Biochemist: The target is a bacterial Ig-like domain-containing protein from Erysipelotrichaceae.

Target sequence: MKAKRIVALTLLTCLLMGCQQADKTAKNDQSTVELIQTDDNWGIALSSTDVSNTGLTLICSQNGGEITGELQTGEKYWIEEKVDGKWQELSTPEKPIWQDLSYTIKMQNLTQWDIQWSDLYGTLPQGEYRIGKEIQDFRGGSDYDEKAYYAEFVIE

Starting minibinder: SEELLRELARELQARADAADPSQAPRVSRELAEYARRVLREAGVKANIMLVVKFGKGLPGHVFNLQ

Co-folded model of the target and the binder:
């Protein structure tokens, strides 16, 4: 999992096929805007973007909060589906094996992870979901606190 | 308050809907700046993230508003 600060610049390079004015998106899609508020004691909020039936971009916002060590996370994630108003963890054909790696979450920053879940969950059908990650306030050795955080998403 | 955020989100959505998608990075920054001003003037101290997406399959633009 690679962490990086979100920069608001995304560039799509057009092929050289002559000067073409990009029309507004040909599909009847419209833009979406979300405001996500948290009062989490570590100042963490998760959100998803670029959702497909095989993956998403997971965004971690850190701002404020009370942290006593260094915020860290690992490669592990899981997906839950909302069924009859309750979250139910999706099963996997085989028990996943996660590399024992940790990544620092920078303070007062945005961190981004590209998640491709097809090896674990295949192609997800239409439904309401959330992706979970464990985040630690790590102080050294076995001295840490750990909480699960979620970003909700929909597959249409 | 939650009502303020819902109203702000509607205003941001309307501006995003009216914008040229080819200008997504600039428009997204302008939306974030506007939202920061609204929240500052309202005295909102909460940790708020703005996520803007201009079409299916296009990258999202994400901002901390504090």
């Amino acid at each position: 999992m690679k962490a990086k600060r979100i920069v608001a610049l995304t560039l799509l390079t057009c092929l050289l096929m002559g000067c073409q004015q990009a029309d507004k998106t040909a599909k009847n899609d419209q833009s979406t805007v979300e405001l996500i508020q948290t009062d989490d004691n570590w100042g963490i909020a998760l959100s998803s973007t670029d959702v497909s039936n095989t993956g998403l971009t997971l965004i971690c916002s850190q701002n404020g909060g009370e942290i006593t060590g260094e915020l860290q996370t690992g490669e592990k994630y899981w997906i839950e589906e909302k069924v009859d108003g309750k979250w139910q963890e999706l099963s996997t054909p085989e028990k996943p094996i996660w590399q024992d790696l940790s990544y620092t979450i920078k303070m007062q920053n945005l961190t981004q992870w590209d998640i491709q879940w097809s090896d674990l969950y295949g192609t997800l059908p239409q439904g309401e979901y959330r992706i979970g990650k464990e985040i630690q306030d790590f102080r050294g050795g076995s001295d840490y606190d750990e909480k699960a955080y979620y970003a909700e998403f929909v597959i249409e | 308050s939650e009502e303020l955020l819902r109203e702000l989100a509607r205003e941001l959505q309307a501006r995003a809907d009216a914008a040229d998608p080819s200008q997504a990075p600039r428009v997204s920054r302008e939306l974030a700046e506007y939202a920061r001003r609204v929240l500052r003037e309202a005295g909102v101290k909460a940790n708020i993230m703005l996520v803007v997406k201009f079409g299916k399959g296009l990258p999202g633009h994400v901002f901390n508003l504090q």

Structural biologist: Every structure and binding outcome here is a computed prediction, not a measurement.

Biochemist: Imagine changing only the binder's Asp17 to Phe. How does affinity compare?

Structural biologist: It is predicted to be comparable. In the first helix, Asp17 hydrogen-bonds to target Ser31, whereas Phe rests against target Asn28 and Asp29. The trade may be even, and the starting design stays.

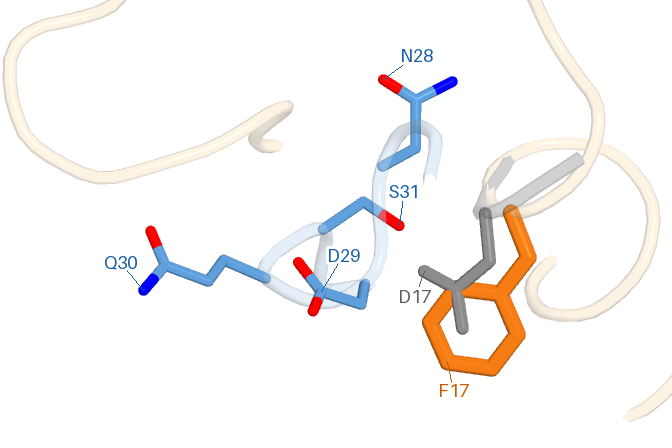
Asp17 to Phe near target Asn28, Asp29 and Ser31, with the old side chain gray, the new one orange and target residues blue. These views use one predicted model apiece and draw its polar contacts as dashes; the text counts only contacts that most of the models share.

Biochemist: Does Asn64 to Thr make a weaker or stronger partner?

Structural biologist: Neither, by prediction, so Asn stays. This second-strand residue exchanges a hydrogen bond to target Ser61 and contact with Leu110 for contact with Gln108. The binder shifts, and its Val51 reaches target Leu110, perhaps compensating.

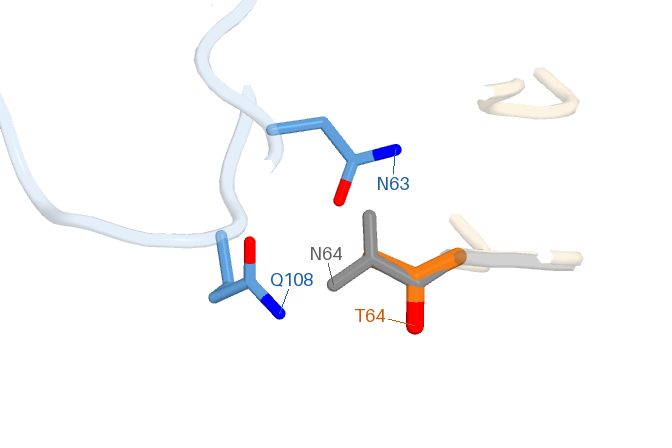
Asn64 to Thr near target Asn63 and Gln108, with the old binder overlaid on the new pose.

Biochemist: Asn47 to Val, Lys53 to Arg and Phe63 to Tyr: better, worse or a tie?

Structural biologist: Far worse, with no reliable modelled complex. Originally, binder Lys53 pairs backbones with target Thr32, and Phe63 grazes target Leu110. Loop residue Asn47 hydrogen-bonds to the backbone of target Asn63, which valine's side chain cannot do, but no mutation is isolated here.

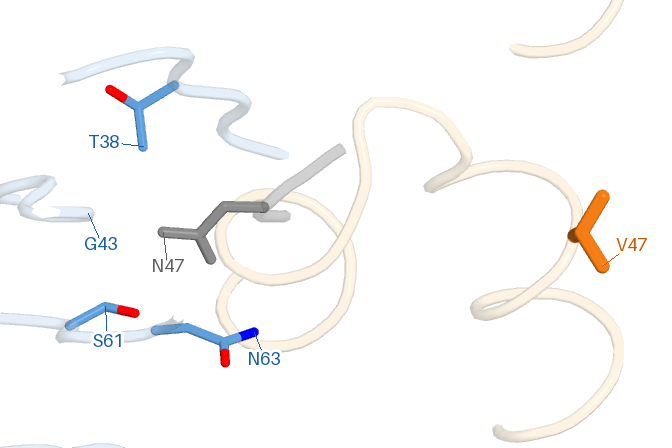
Asn47 to Val, placed on the earlier pose near target Thr38 and Asn63.

Biochemist: With Lys56 to Leu, Phe63 to His and Leu65 to Ile, does binding stay the same?

Structural biologist: No, it is predicted to decrease, and the binder's placement becomes uncertain. Lys56 has no steady partner, while Phe63 and Leu65 only brush target Leu110 and Leu35, so the contacts don't explain it.

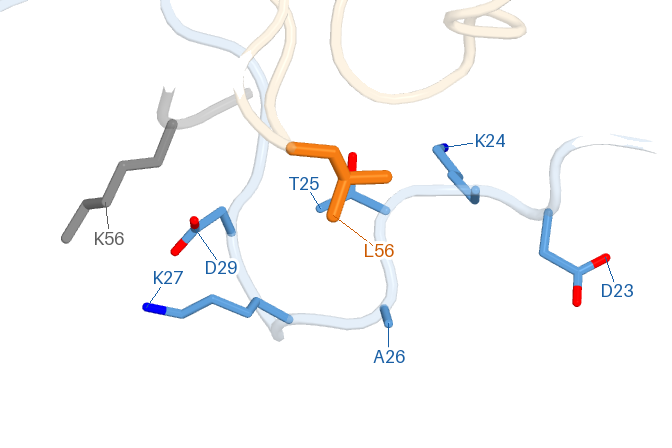
Lys56 to Leu, placed on the earlier pose near target Asp23 through Lys27.

Biochemist: Suppose Phe63 to His comes alone. How does affinity compare?

Structural biologist: Roughly unchanged in the prediction, so Phe stays. His gives up only a glancing touch on target Leu110. The previous loss therefore probably involves the two loop mutations, alone or combined with His.

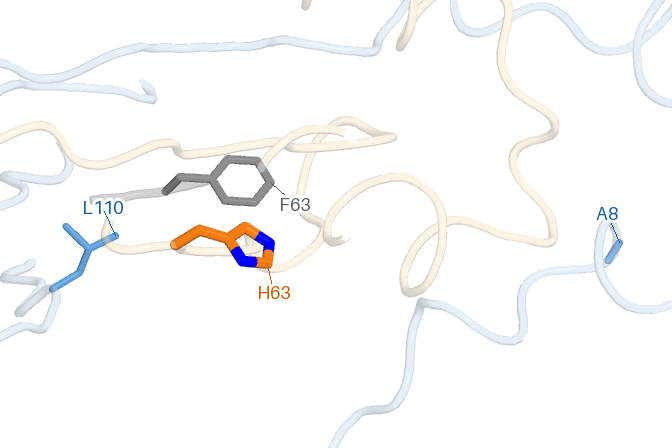
Phe63 to His, with target Ala8 and Leu110.

Biochemist: Is the design with Leu5 to Met and Leu58 to Asn weaker or stronger?

Structural biologist: Much weaker, the prediction suggests, with no dependable pose. Beforehand, Leu5 in the first helix leans on target Gln37, and Leu58, in a loop, just reaches target Asp50. Either mutation could be responsible.

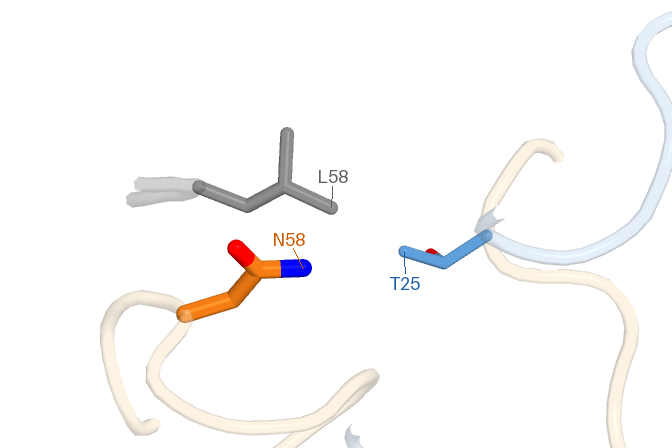
Leu58 to Asn, placed on the earlier pose, with target Thr25.

Biochemist: How would you tag Leu58 to Asn alone: better, worse or tie?

Structural biologist: Far worse, again without a convincing modelled complex. This mutation is enough by itself. Since Leu58 has so little target contact, its hydrophobic side chain may instead support the binder's own fold.

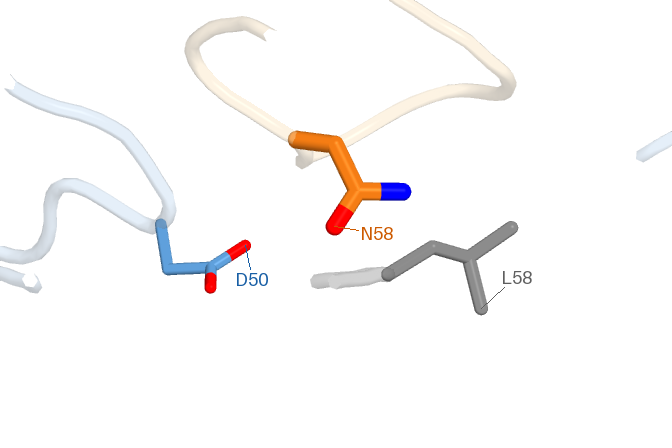
Leu58 to Asn, placed on the earlier pose near target Asp50.

Biochemist: Is binding unchanged by Asn47 to Glu, Phe54 to Tyr and Leu65 to Pro?

Structural biologist: No, it is predicted to fall sharply, and no clear pose emerges. Of these loop residues, only Asn47 is closely engaged, at target Thr38 and Asn63. Glu adds length and charge there, while proline restricts the backbone at binder position 65; either might hurt.

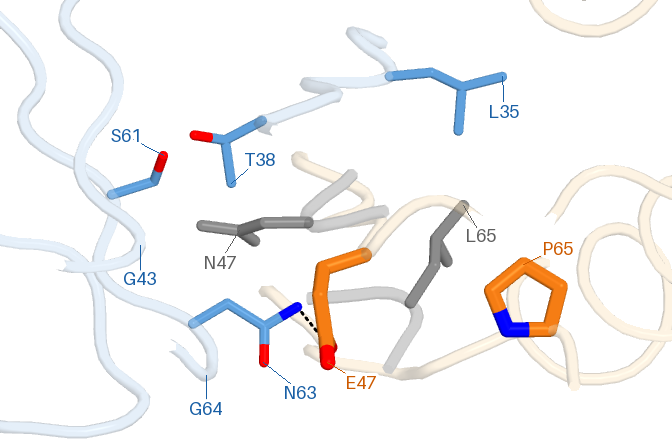
Asn47 to Glu and Leu65 to Pro, with target Leu35, Thr38 and Asn63.

Biochemist: Picture the starting design with only Lys53 to Arg. What happens to affinity?

Structural biologist: It is predicted to be much higher, making this the best design so far. Arg keeps the first strand's backbone bond to target Thr32 and adds packing against target Ile59 and Leu110, plausibly through its longer reach and flat guanidinium group. The pose shifts: binder Val62 gains target Ser61, Asn63 and Asn109, while binder Leu5 and Asn47 lose contacts. The earlier loss involving Arg53 thus seems to depend on its companion mutations.

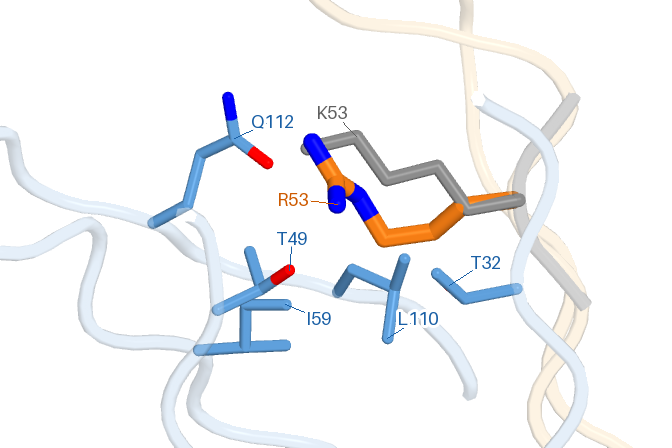
Lys53 to Arg near target Thr32, Ile59 and Leu110, with the old binder overlaid on the new pose.

Biochemist: Keeping Arg53, do Ala9 to Arg and Val62 to Pro weaken or strengthen binding?

Structural biologist: They are expected to weaken it. In the first helix, Arg9 touches target Val33 as well as Leu35. In the second strand, Pro62 sits against target Ile59 and Leu110 but lacks valine's backbone bond to target Asn63. The binder moves and its Arg53 loses the new packing, which may be the cost.

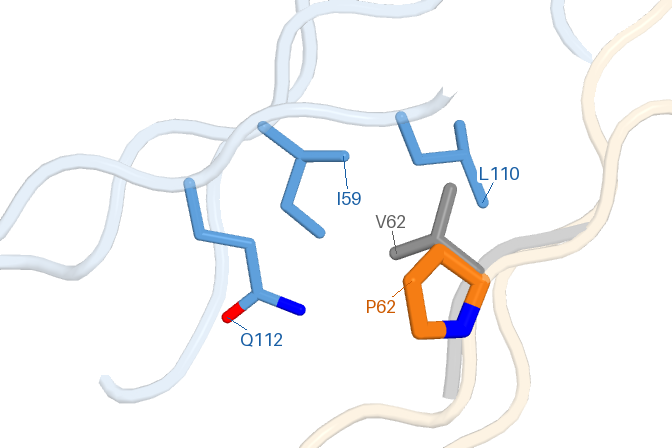
Val62 to Pro near target Ile59 and Leu110, with the old binder overlaid on the new pose.

Biochemist: Val62 to Pro with Asn64 to His: better, worse or tied?

Structural biologist: Far worse, as modelled. Pro62 moves to target Ala45, and His64 reaches target Asp40 and Gly43, where Asn only skimmed target Asn63. Binder Arg53 again loses its packing and Met49 leaves target Ser61, suggesting that the strands sit less well.

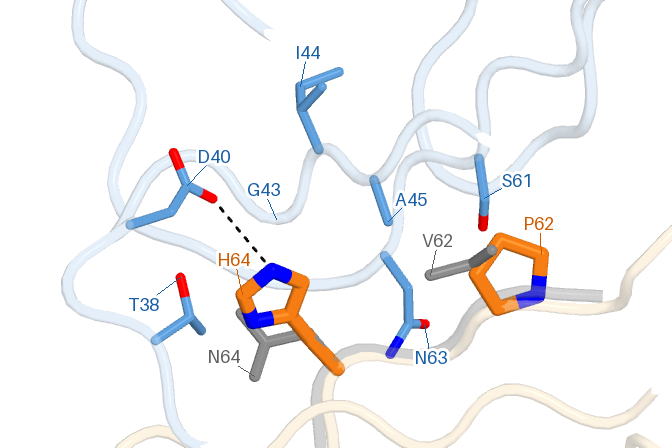
Val62 to Pro and Asn64 to His near target Asp40, Gly43 and Ala45, with the old binder overlaid on the new pose.

Biochemist: If the Arg53 design takes Asp17 to Arg and Glu33 to Ala, does binding hold steady?

Structural biologist: No, predicted binding increases, and both are carried forward. Arg17 keeps a backbone bond to target Asn28 but loses the hydrogen bond to Ser31, while binder Asn64 gains one to target Asn63. Binder position 33, in the second helix, has no steady contact either way. Removing two negative charges may suit this acidic target, though neither mutation is isolated.

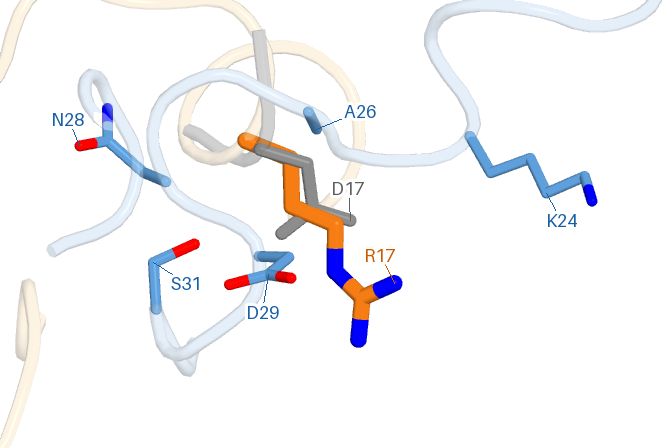
Asp17 to Arg near target Asn28, Asp29 and Ser31.

Biochemist: Imagine adding Ala9 to Arg, Arg17 to Leu and Val62 to Pro. How does affinity compare?

Structural biologist: Computed affinity is higher, so this becomes the best design so far. Leu17 trades the bond to target Asn28 for packing against Asp29 and Ser31. Arg9 stays on target Leu35, and Pro62 covers target Ile59 and Leu110. In the shifted pose, binder Leu5 and Asn47 regain their contacts. Arg9 and Pro62 fared worse earlier, so their effect may depend on binder positions 17 and 33.

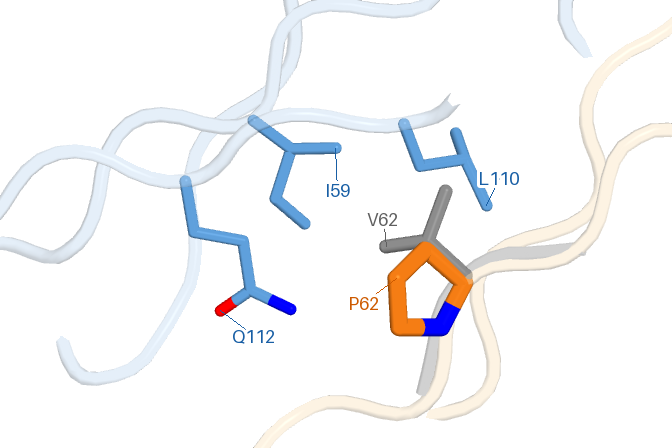
Val62 to Pro near target Ile59, Leu110 and Gln112, with the old binder overlaid on the new pose.

Biochemist: From there, do Asn47 to Ser, Val52 to Asn and Phe54 to Tyr give a weaker or stronger partner?

Structural biologist: A far weaker one is predicted, with no trustworthy placement. Ser may be too short to replace Asn47 against target Thr38 and Asn63. Binder Val52 and Phe54 hardly meet the target, but greater polarity there could disturb the fold.

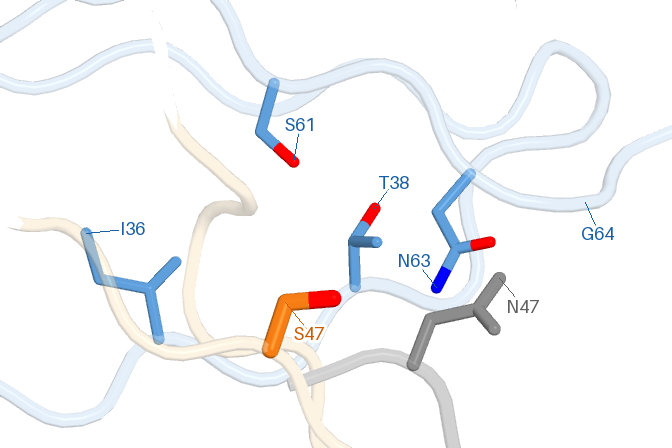
Asn47 to Ser, placed on the earlier pose near target Thr38 and Asn63.

Biochemist: Is Met49 to Ile better, worse or a tie?

Structural biologist: Far worse, by prediction. Both first-strand residues pair backbones with target Ile36 and touch Ala45 and Ser61, so the local contacts don't explain it. Elsewhere, binder Val51 leaves target Ile59, and Arg53 loses a salt bridge to target Glu34 and a hydrogen bond to Ser47. Isoleucine's branch near the backbone may nudge the strand.

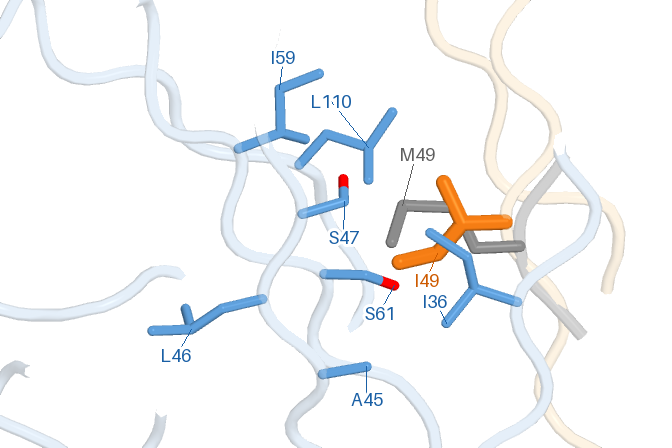
Met49 to Ile near target Ile36, Ala45 and Ser61.

Biochemist: Would Leu5 to Ile, Leu8 to Gly and Leu65 to Met leave binding the same?

Structural biologist: No, a large decrease is predicted, with no settled pose. Binder Leu5 lies against target Gln37 and Leu8 against target Leu35, which binder Leu65 only grazes. Glycine removes a hydrophobic side chain and tends to loosen helices, making it a plausible but unproven cause.

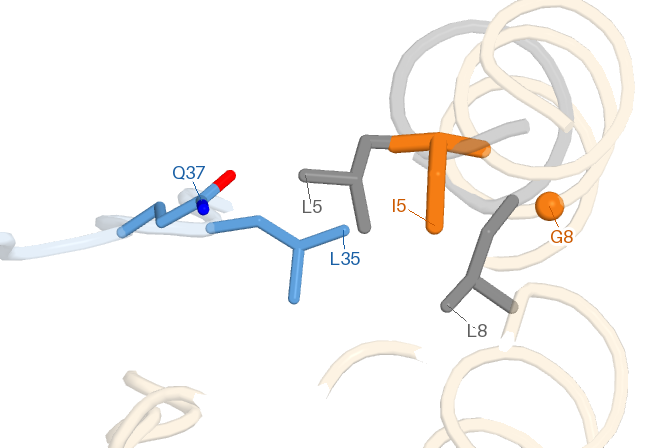
Leu5 to Ile and Leu8 to Gly, placed on the earlier pose near target Leu35 and Gln37.

Biochemist: Consider Leu17 to Val with Phe63 to Leu. Where does affinity land?

Structural biologist: Far below the best design so far, as computed. The shorter Val17 keeps target Asp29 but not Ser31, and Leu63 loses a faint contact with target Leu110. The binder also shifts, shedding contacts with target Gln37, Ala45 and Ile59, which may matter more.

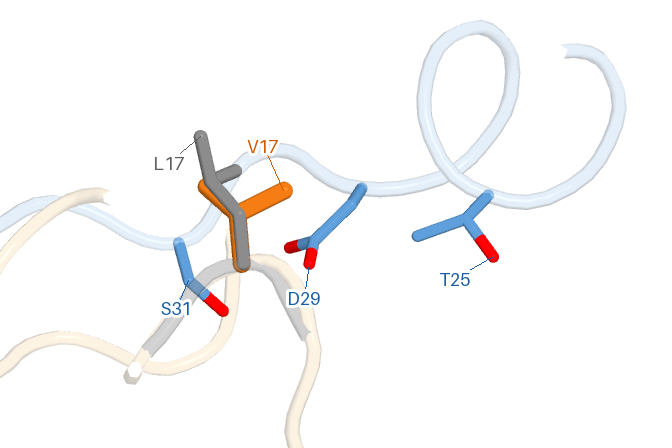
Leu17 to Val near target Asp29 and Ser31, with the old binder overlaid on the new pose.

Biochemist: And Leu50 to Asn with Gly60 to Asn: weaker or stronger?

Structural biologist: Much weaker in the prediction, with no credible complex. First-strand Leu50 meets target Leu35, a hydrophobic contact that probably suits Asn poorly. Binder Gly60 bonds through its backbone to target Thr49, and a side chain might crowd that loop.

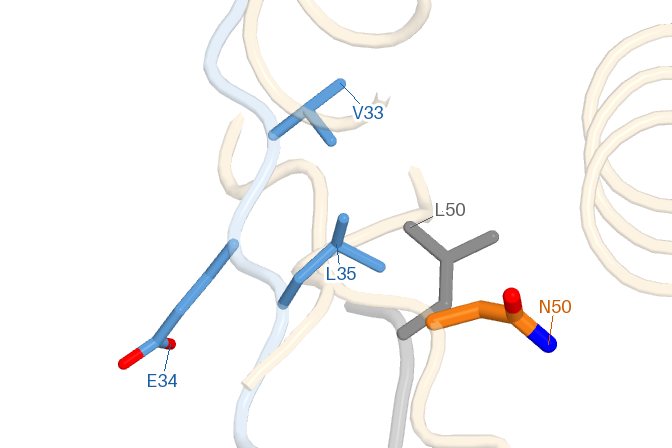
Leu50 to Asn, placed on the earlier pose near target Val33 and Leu35.

Biochemist: Which design is best overall?

Structural biologist: The one carrying Ala9 to Arg, Asp17 to Leu, Glu33 to Ala, Lys53 to Arg and Val62 to Pro. It is predicted to bind far better than the start, with a confidently modelled interface.

Final sequence: SEELLRELRRELQARALAADPSQAPRVSRELAAYARRVLREAGVKANIMLVVRFGKGLPGHPFNLQ

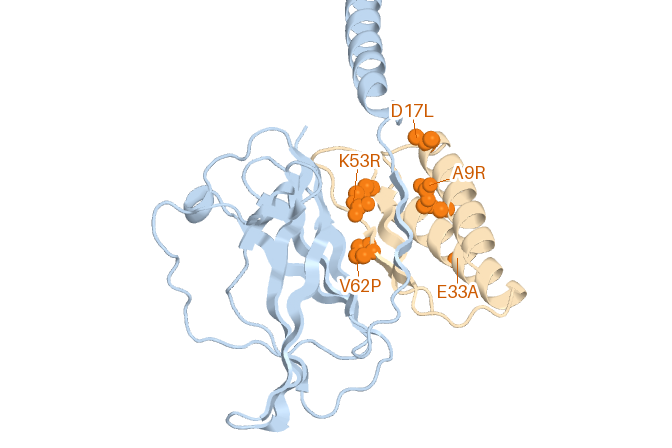
The final complex, with the target pale blue, the binder pale orange and side chains that differ from the start as orange spheres.

Biochemist: What does this target want from a binder?

Structural biologist: The predictions favor backbone pairing of binder residues 47, 49, 51 and 53 with target Thr38, Ile36, Glu34 and Thr32. Hydrophobic binder residues Leu8, Leu12, Ile48 and Leu50 surround target Leu35, while binder Gln13 and Asn47 offer amides to the target's backbone.

The clearest preferences are flexible Met at binder position 49 and Arg at 53, which ends up paired with target Glu34. Leu17, by target Asp29 and Ser31, and Pro62, over target Ile59 and Leu110, are supported only in combination. Binder positions 63 and 64 each tolerate the one mutation tried alone.

The predictions argue against Ile at 49 and Asn at 58, even though Leu58 has little target contact. Less certainly, since these mutations come in groups, they disfavor replacing Asn47, putting glycine in the first helix, or making the first strand's hydrophobic residues polar.